# Reading the interface of a minibinder against RbfA

The surface in question runs across helices, exposed strand edges and loops of RbfA, the 30S ribosome-binding factor of Buchnera aphidicola. An 88-residue minibinder covers it. All structures and effects on binding here come from computation, not from experiments.

Target: MKKKNRIYRISNELQKTITNILYKNINDPKIKVVNTTISDVKLSSDLSQAKIFVSFLYEKKNIKKNINILQKYSKYIRMLLSKYMTLRIIPKLFFIHDDSLIEGCKISNLIKNTIQKDKLKKKNHKYQVSI

Starting binder: MTEEEEEKRNAEMVKILLKDKDGELIKRLYANVPKSKQTEFLLKTAASYARKIKENFSLEMFDEDDNLLVTVYVEHEGGKVFLEPIVN

Each variant changes the template, meaning the best design so far, and is compared with it.

## E7K

Binder E7, in the first helix, only grazes target V34. Does E7K make a better binder?

Result: No, it is predicted to be no different, and the template stays. Lysine also just brushes V34, so the charge reversal probably has little to act on.

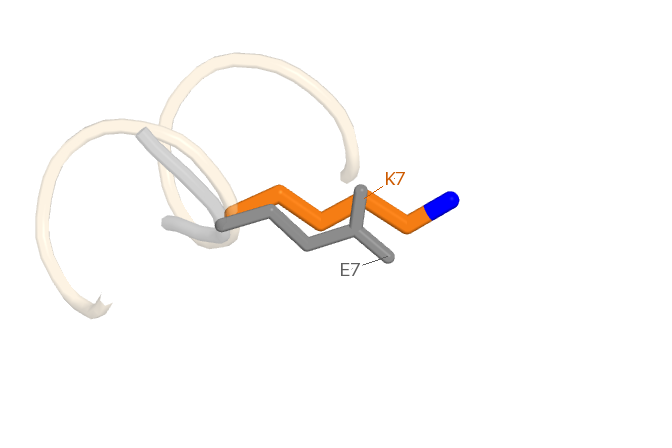
E7K, with no target residue near enough to draw; in the close-ups, old side chains are gray, new ones orange and target residues blue. Here and below, any dashes link polar atoms that lie close in one sampled model; the description keeps to bonds found in a majority of the models.

## A31N

Binder A31, in the second strand, rests against target T37. How would you describe the impact of A31N on binding?

Result: Negative, the prediction says, so alanine stays. Asparagine adds a hydrogen bond to T37, but binder L29 loses its contact with that residue. The larger, polar side chain may disturb a close fit.

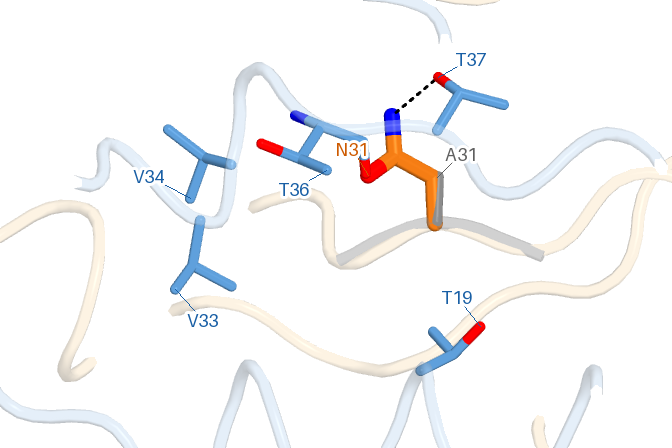
A31N amid target T19, V33, V34, T36 and T37.

## Y30R

Binder Y30, in the second strand, lies against target Q15, K16 and T19 and pairs its backbone with I38. Does Y30R make the binder stickier?

Result: Yes, it is predicted to be stickier, and it becomes the template. Arginine keeps those contacts and hydrogen-bonds to target N12, while binder K27 gains a salt bridge to target D98. A long stem with a polar tip plausibly suits this polar helix face.

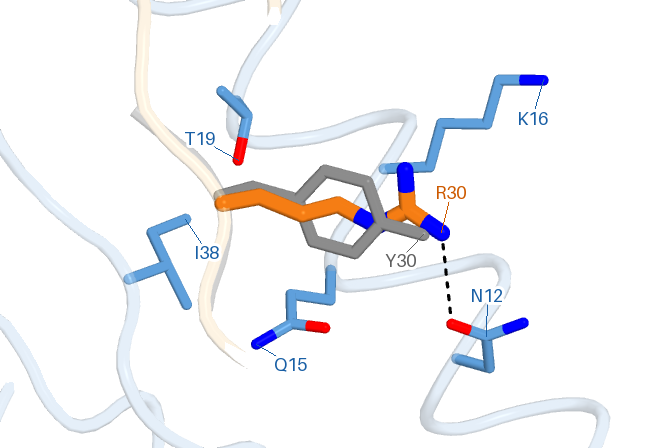
Y30R beside target N12, Q15, K16, T19 and I38.

## E4L and S48K

Binder E4, in the first helix, forms a salt bridge with target K32. Binder S48, in the second helix, touches target L101 and hydrogen-bonds to the backbone of S100. Is a colleague right that E4L with S48K binds more poorly than the template?

Result: Yes, predicted binding is far weaker, and both changes are dropped. L4 merely touches K32. K48 reaches target S55 and D98, while binder K27 loses its bridge to D98. The lysines may compete, though neither change is tested alone.

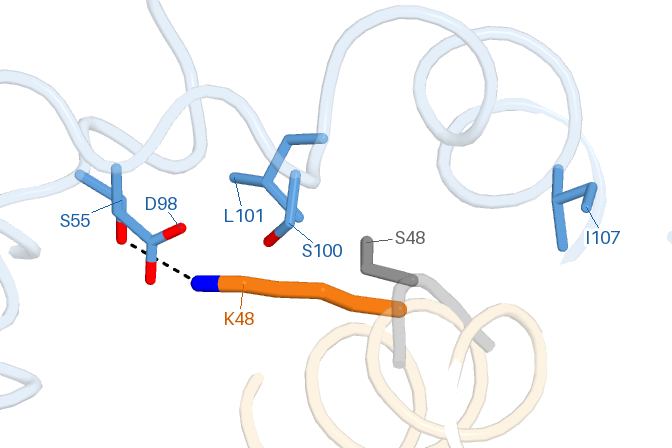
S48K among target S55, D98, S100, L101 and I107.

## R30F

Binder R30 hydrogen-bonds to target N12, lies along Q15, K16 and T19, and pairs with I38. Is R30F beneficial, detrimental or neutral?

Result: Detrimental in the model, so arginine remains. Phenylalanine preserves the packing and pairing but cannot bond to N12. Binder R28 picks up that bond, apparently without making up the loss.

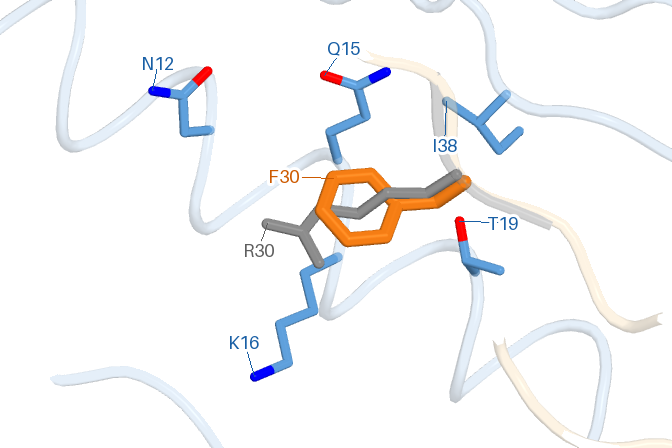
R30F beside target N12, Q15, K16, T19 and I38.

## R30Q and A31V

Binder R30 spans target N12 to T19, and binder A31 touches target T37. Would R30Q with A31V leave binding unaffected?

Result: No, computed binding drops sharply, and the template stands. Q30 lacks the bond to N12, V31 still touches T37, and binder K8 and R9 lose backbone bonds to target Y23. Shorter reach at 30 or extra bulk at 31 could be responsible.

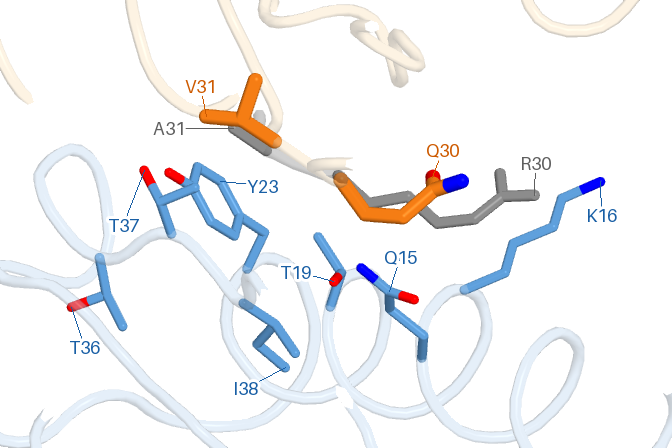
R30Q and A31V with target Q15, K16, T19, Y23, T36, T37 and I38.

## L29N

Binder L29, in the second strand, sits on target T37 and S39. Does L29N improve the binder?

Result: No, it is predicted to be much worse, and leucine is kept. Asparagine touches the same residues, so its contacts alone do not explain the drop. Covering a polar amide without a hydrogen-bond partner may be costly.

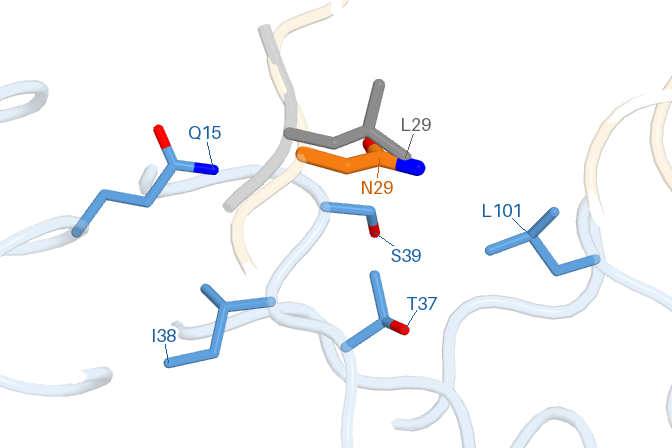
L29N near target Q15, T37, I38, S39 and L101.

## L83R

Binder L83, in the fifth strand, pairs its backbone with target Y127 and leans on V129. What impact does L83R have?

Result: Strongly negative, by prediction, and it is not kept. Arginine makes no stable contact with the target, and the binder shifts position. A charged side chain probably cannot replace the nonpolar packing that supports this strand pairing.

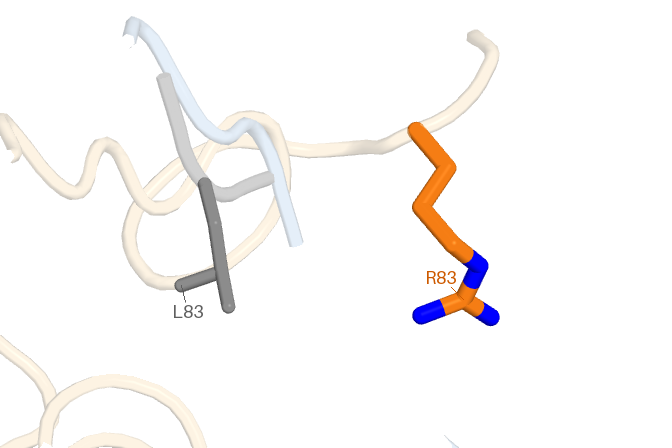
L83R, with the old binder laid onto the new pose and no target residue near enough to draw.

## R30D

Binder R30 runs along target Q15, K16 and T19, bonding to N12 and the I38 backbone. Does R30D make the binder stickier?

Result: No, it is modelled as far less sticky, so the template holds. Aspartate touches K16 and makes a backbone bond to Q15, but loses N12, T19 and the I38 pairing. Its charge complements K16, yet it is likely too short and too poor a strand former.

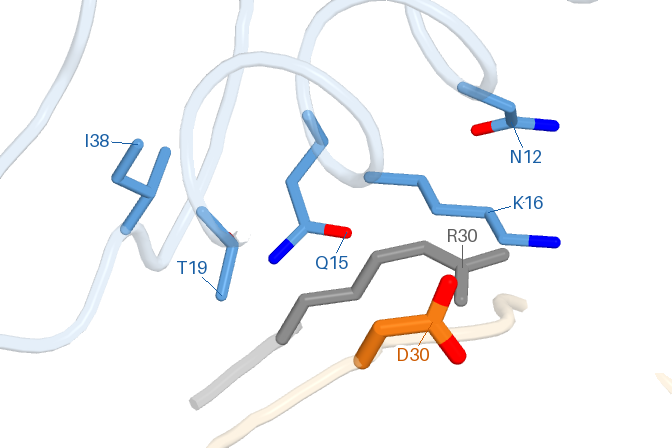
R30D beside target N12, Q15, K16, T19 and I38.

## E4S

Binder E4 forms its salt bridge with target K32. Is a colleague right to expect poorer binding from E4S?

Result: No, predicted binding is comparable, and the template is unchanged. Serine has no lasting target contact, so the bridge seems dispensable. That points toward S48K in the earlier paired loss, without proving it.

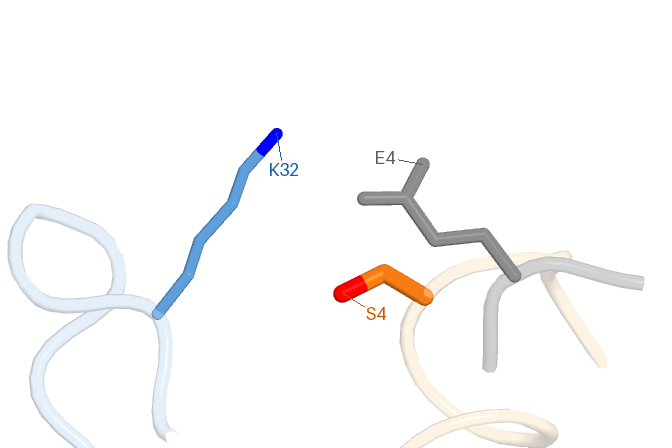
E4S near target K32.

## M13Q

Binder M13, in the first strand, contacts target K16, T19 and N20. Which label fits M13Q: beneficial, detrimental or neutral?

Result: Beneficial, as predicted, and it joins Y30R in the template. Glutamine still lies against K16 and T19 and adds hydrogen bonds to N20 and the K16 backbone. An amide of similar length seems to suit this polar patch better than methionine.

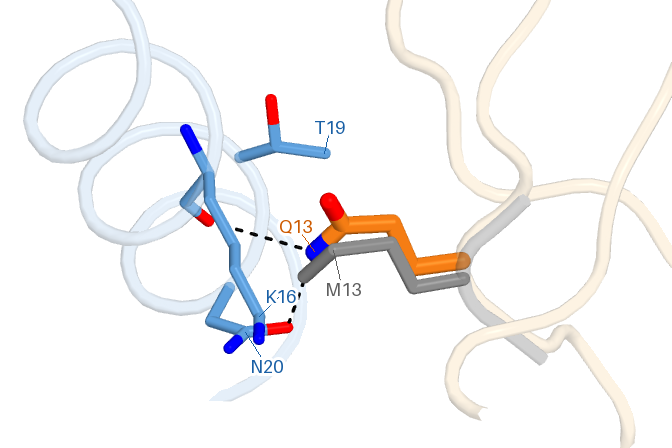
M13Q against target K16, T19 and N20.

## L29M and N32I

In the second strand, binder L29 covers target T37 and S39, while binder N32 touches target Y23 and hydrogen-bonds to the T19 backbone. Would L29M with N32I leave binding unaffected?

Result: No, predicted binding rises, and both enter the template. M29 keeps leucine's contacts. I32 nestles among target T19, L22, Y23, V33 and V34 and pairs its backbone with N35 and T36, though binder Q13 loses its bond to N20. Filling this largely hydrophobic pocket is a plausible cause, but neither change is isolated.

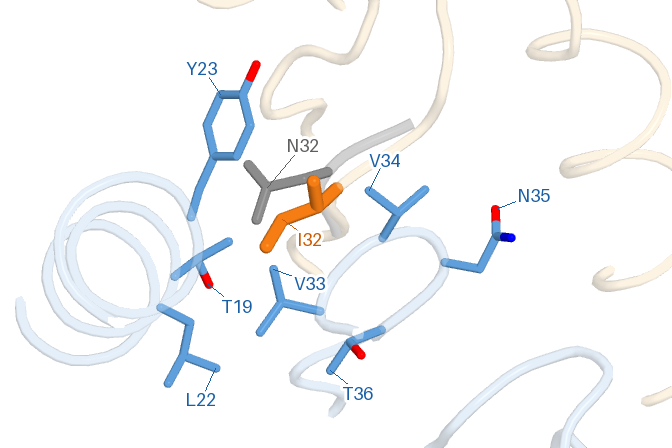
N32I among target T19, L22, Y23, V33, V34, N35 and T36.

## F41H

Binder F41, in the second helix, touches target N35 and L57. Does F41H make a better binder?

Result: No, a worse one in the model, so phenylalanine stays. Histidine keeps L57 but loses N35, and binder K8 loses a bond to target N27. The smaller, more polar ring probably fills the space less well.

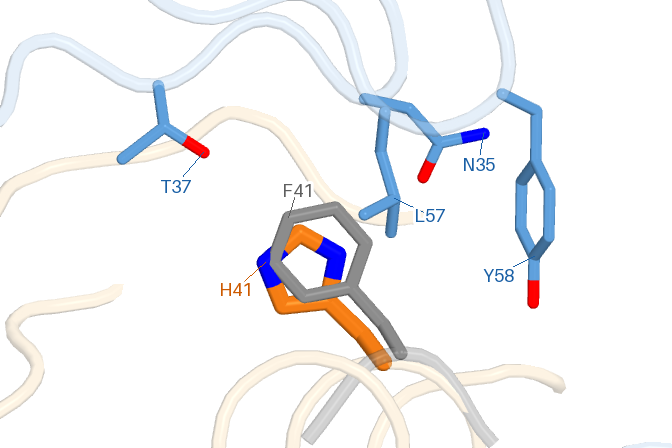
F41H near target N35, T37, L57 and Y58.

## R30M

In this template, binder R30 still contacts target Q15, K16, T19 and I38, but lacks the N12 bond and sits near the like charge of K16. How would you describe the impact of R30M?

Result: Negligible, according to the prediction, and arginine remains. Methionine retains the packing and pairing without the charge. With N12 no longer engaged, a long side chain may be enough.

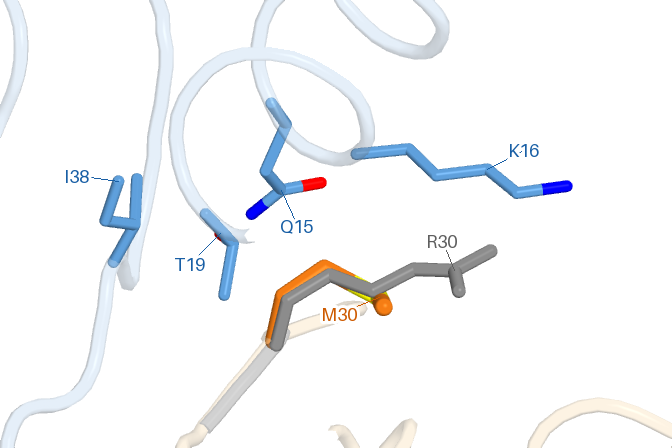
R30M beside target Q15, K16, T19 and I38.

## R28Q and R30Y

Binder R28, in the second strand, makes a backbone hydrogen bond to target Q15, and binder R30 lies along Q15, K16 and T19. Do R28Q and R30Y together make the binder stickier?

Result: No, it is computed to be about equally sticky, and neither is adopted. Q28 keeps the Q15 bond, and Y30 keeps the packing and I38 pairing. Arginine's earlier advantage over tyrosine may depend on its surroundings, although R28Q clouds the comparison.

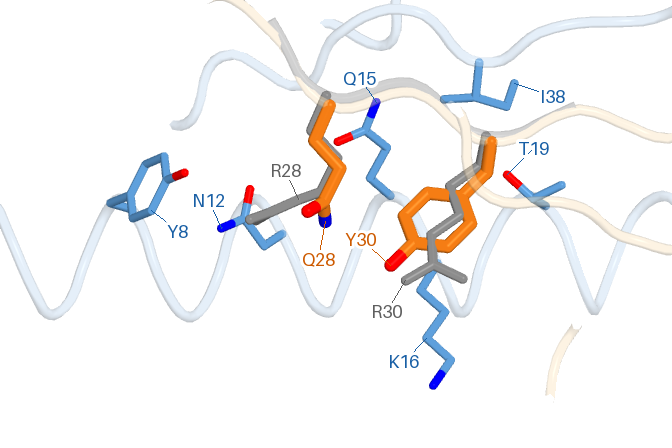
R28Q and R30Y with target Y8, N12, Q15, K16, T19 and I38.

## K52Q and F82Y

Binder K52, in the second helix, touches target S100, and binder F82, in the fifth strand, touches target Q128. Is a colleague right that K52Q with F82Y weakens binding?

Result: No, expected binding is comparable, and the template stays. Q52 keeps S100, while Y82 touches both K126 and Q128. Both changes largely preserve size and contacts, which may explain the tolerance.

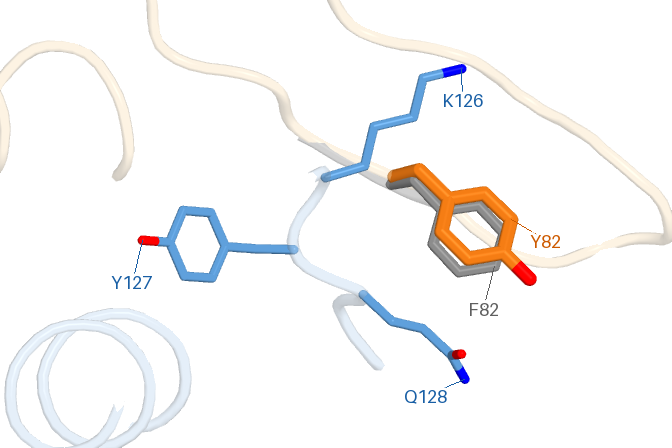
F82Y beside target K126, Y127 and Q128.

## I86Q

Binder I86, in the fifth strand, only skims target N124. Is I86Q beneficial, detrimental or neutral?

Result: Neutral in the prediction, so isoleucine is retained. Glutamine makes equally faint contact, suggesting that this position lies at the fringe of the interface.

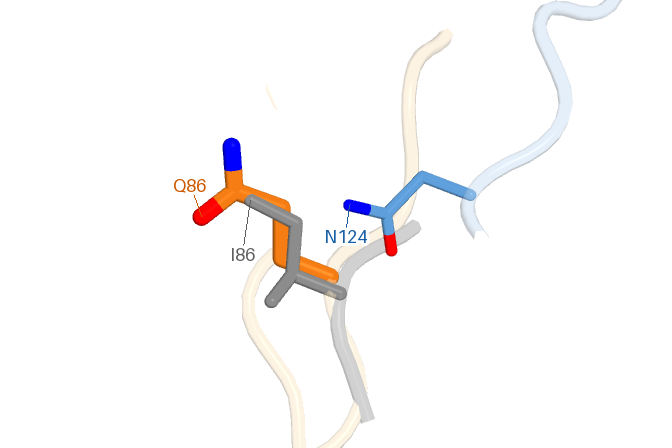
I86Q near target N124.

## K8E

Binder K8, in the first helix, touches target Y23 and V34 and hydrogen-bonds to Y23, N27 and the I26 backbone. Would K8E leave binding unaffected?

Result: Yes, predicted binding is essentially unaffected, and lysine stays. Glutamate gives up those hydrogen bonds, keeps V34 and takes over the salt bridge to target K32 from binder E7. The polar contacts here appear interchangeable.

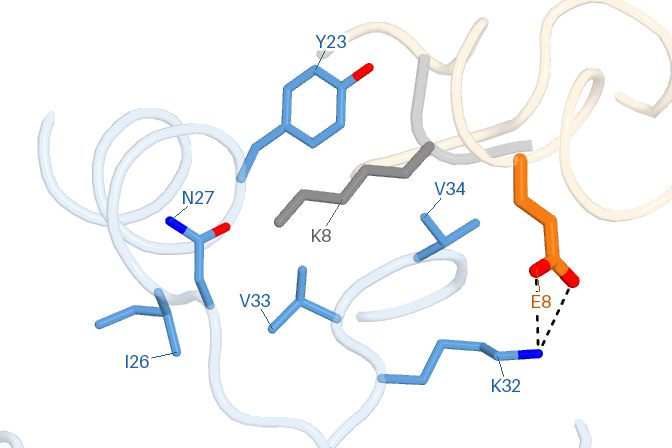
K8E among target Y23, I26, N27, K32, V33 and V34.

## What this target wants from a binder

The best design carries M13Q, L29M, Y30R and N32I. Its interface is confidently modelled, and it is predicted to bind far better than the starting binder.

Final binder: MTEEEEEKRNAEQVKILLKDKDGELIKRMRAIVPKSKQTEFLLKTAASYARKIKENFSLEMFDEDDNLLVTVYVEHEGGKVFLEPIVN

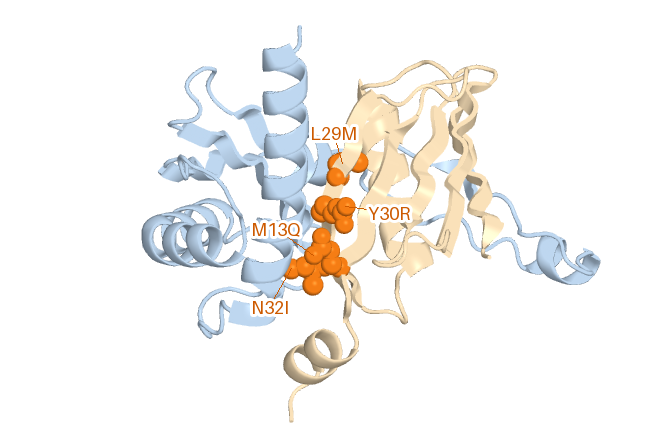
The final complex, with the target pale blue, the binder pale orange and side chains that differ from the start as orange spheres.

The predictions favor backbone pairing at two target strands: binder positions 30 and 32 with target I38, N35 and T36, and binder 81 and 83 with target V129 and Y127. Nonpolar side chains support both sites: leucine or methionine at binder 29, a small alanine at 31, leucine at 83 and, on the evidence of a paired change, isoleucine at 32. Nearby, phenylalanine is preferred to histidine at 41.

Against the target's polar helix face, the predictions favor glutamine at binder 13 and a long side chain at 30. Arginine does best there when it reaches target N12, and methionine matches it in the later template.

They disfavor asparagine at binder 29 or 31, aspartate at 30, arginine at 83 and possibly lysine at 48. Binder positions 4, 7, 8 and 86 tolerate the single changes tried, so preserving strand pairing and close packing appears to matter more than adding salt bridges at the rim.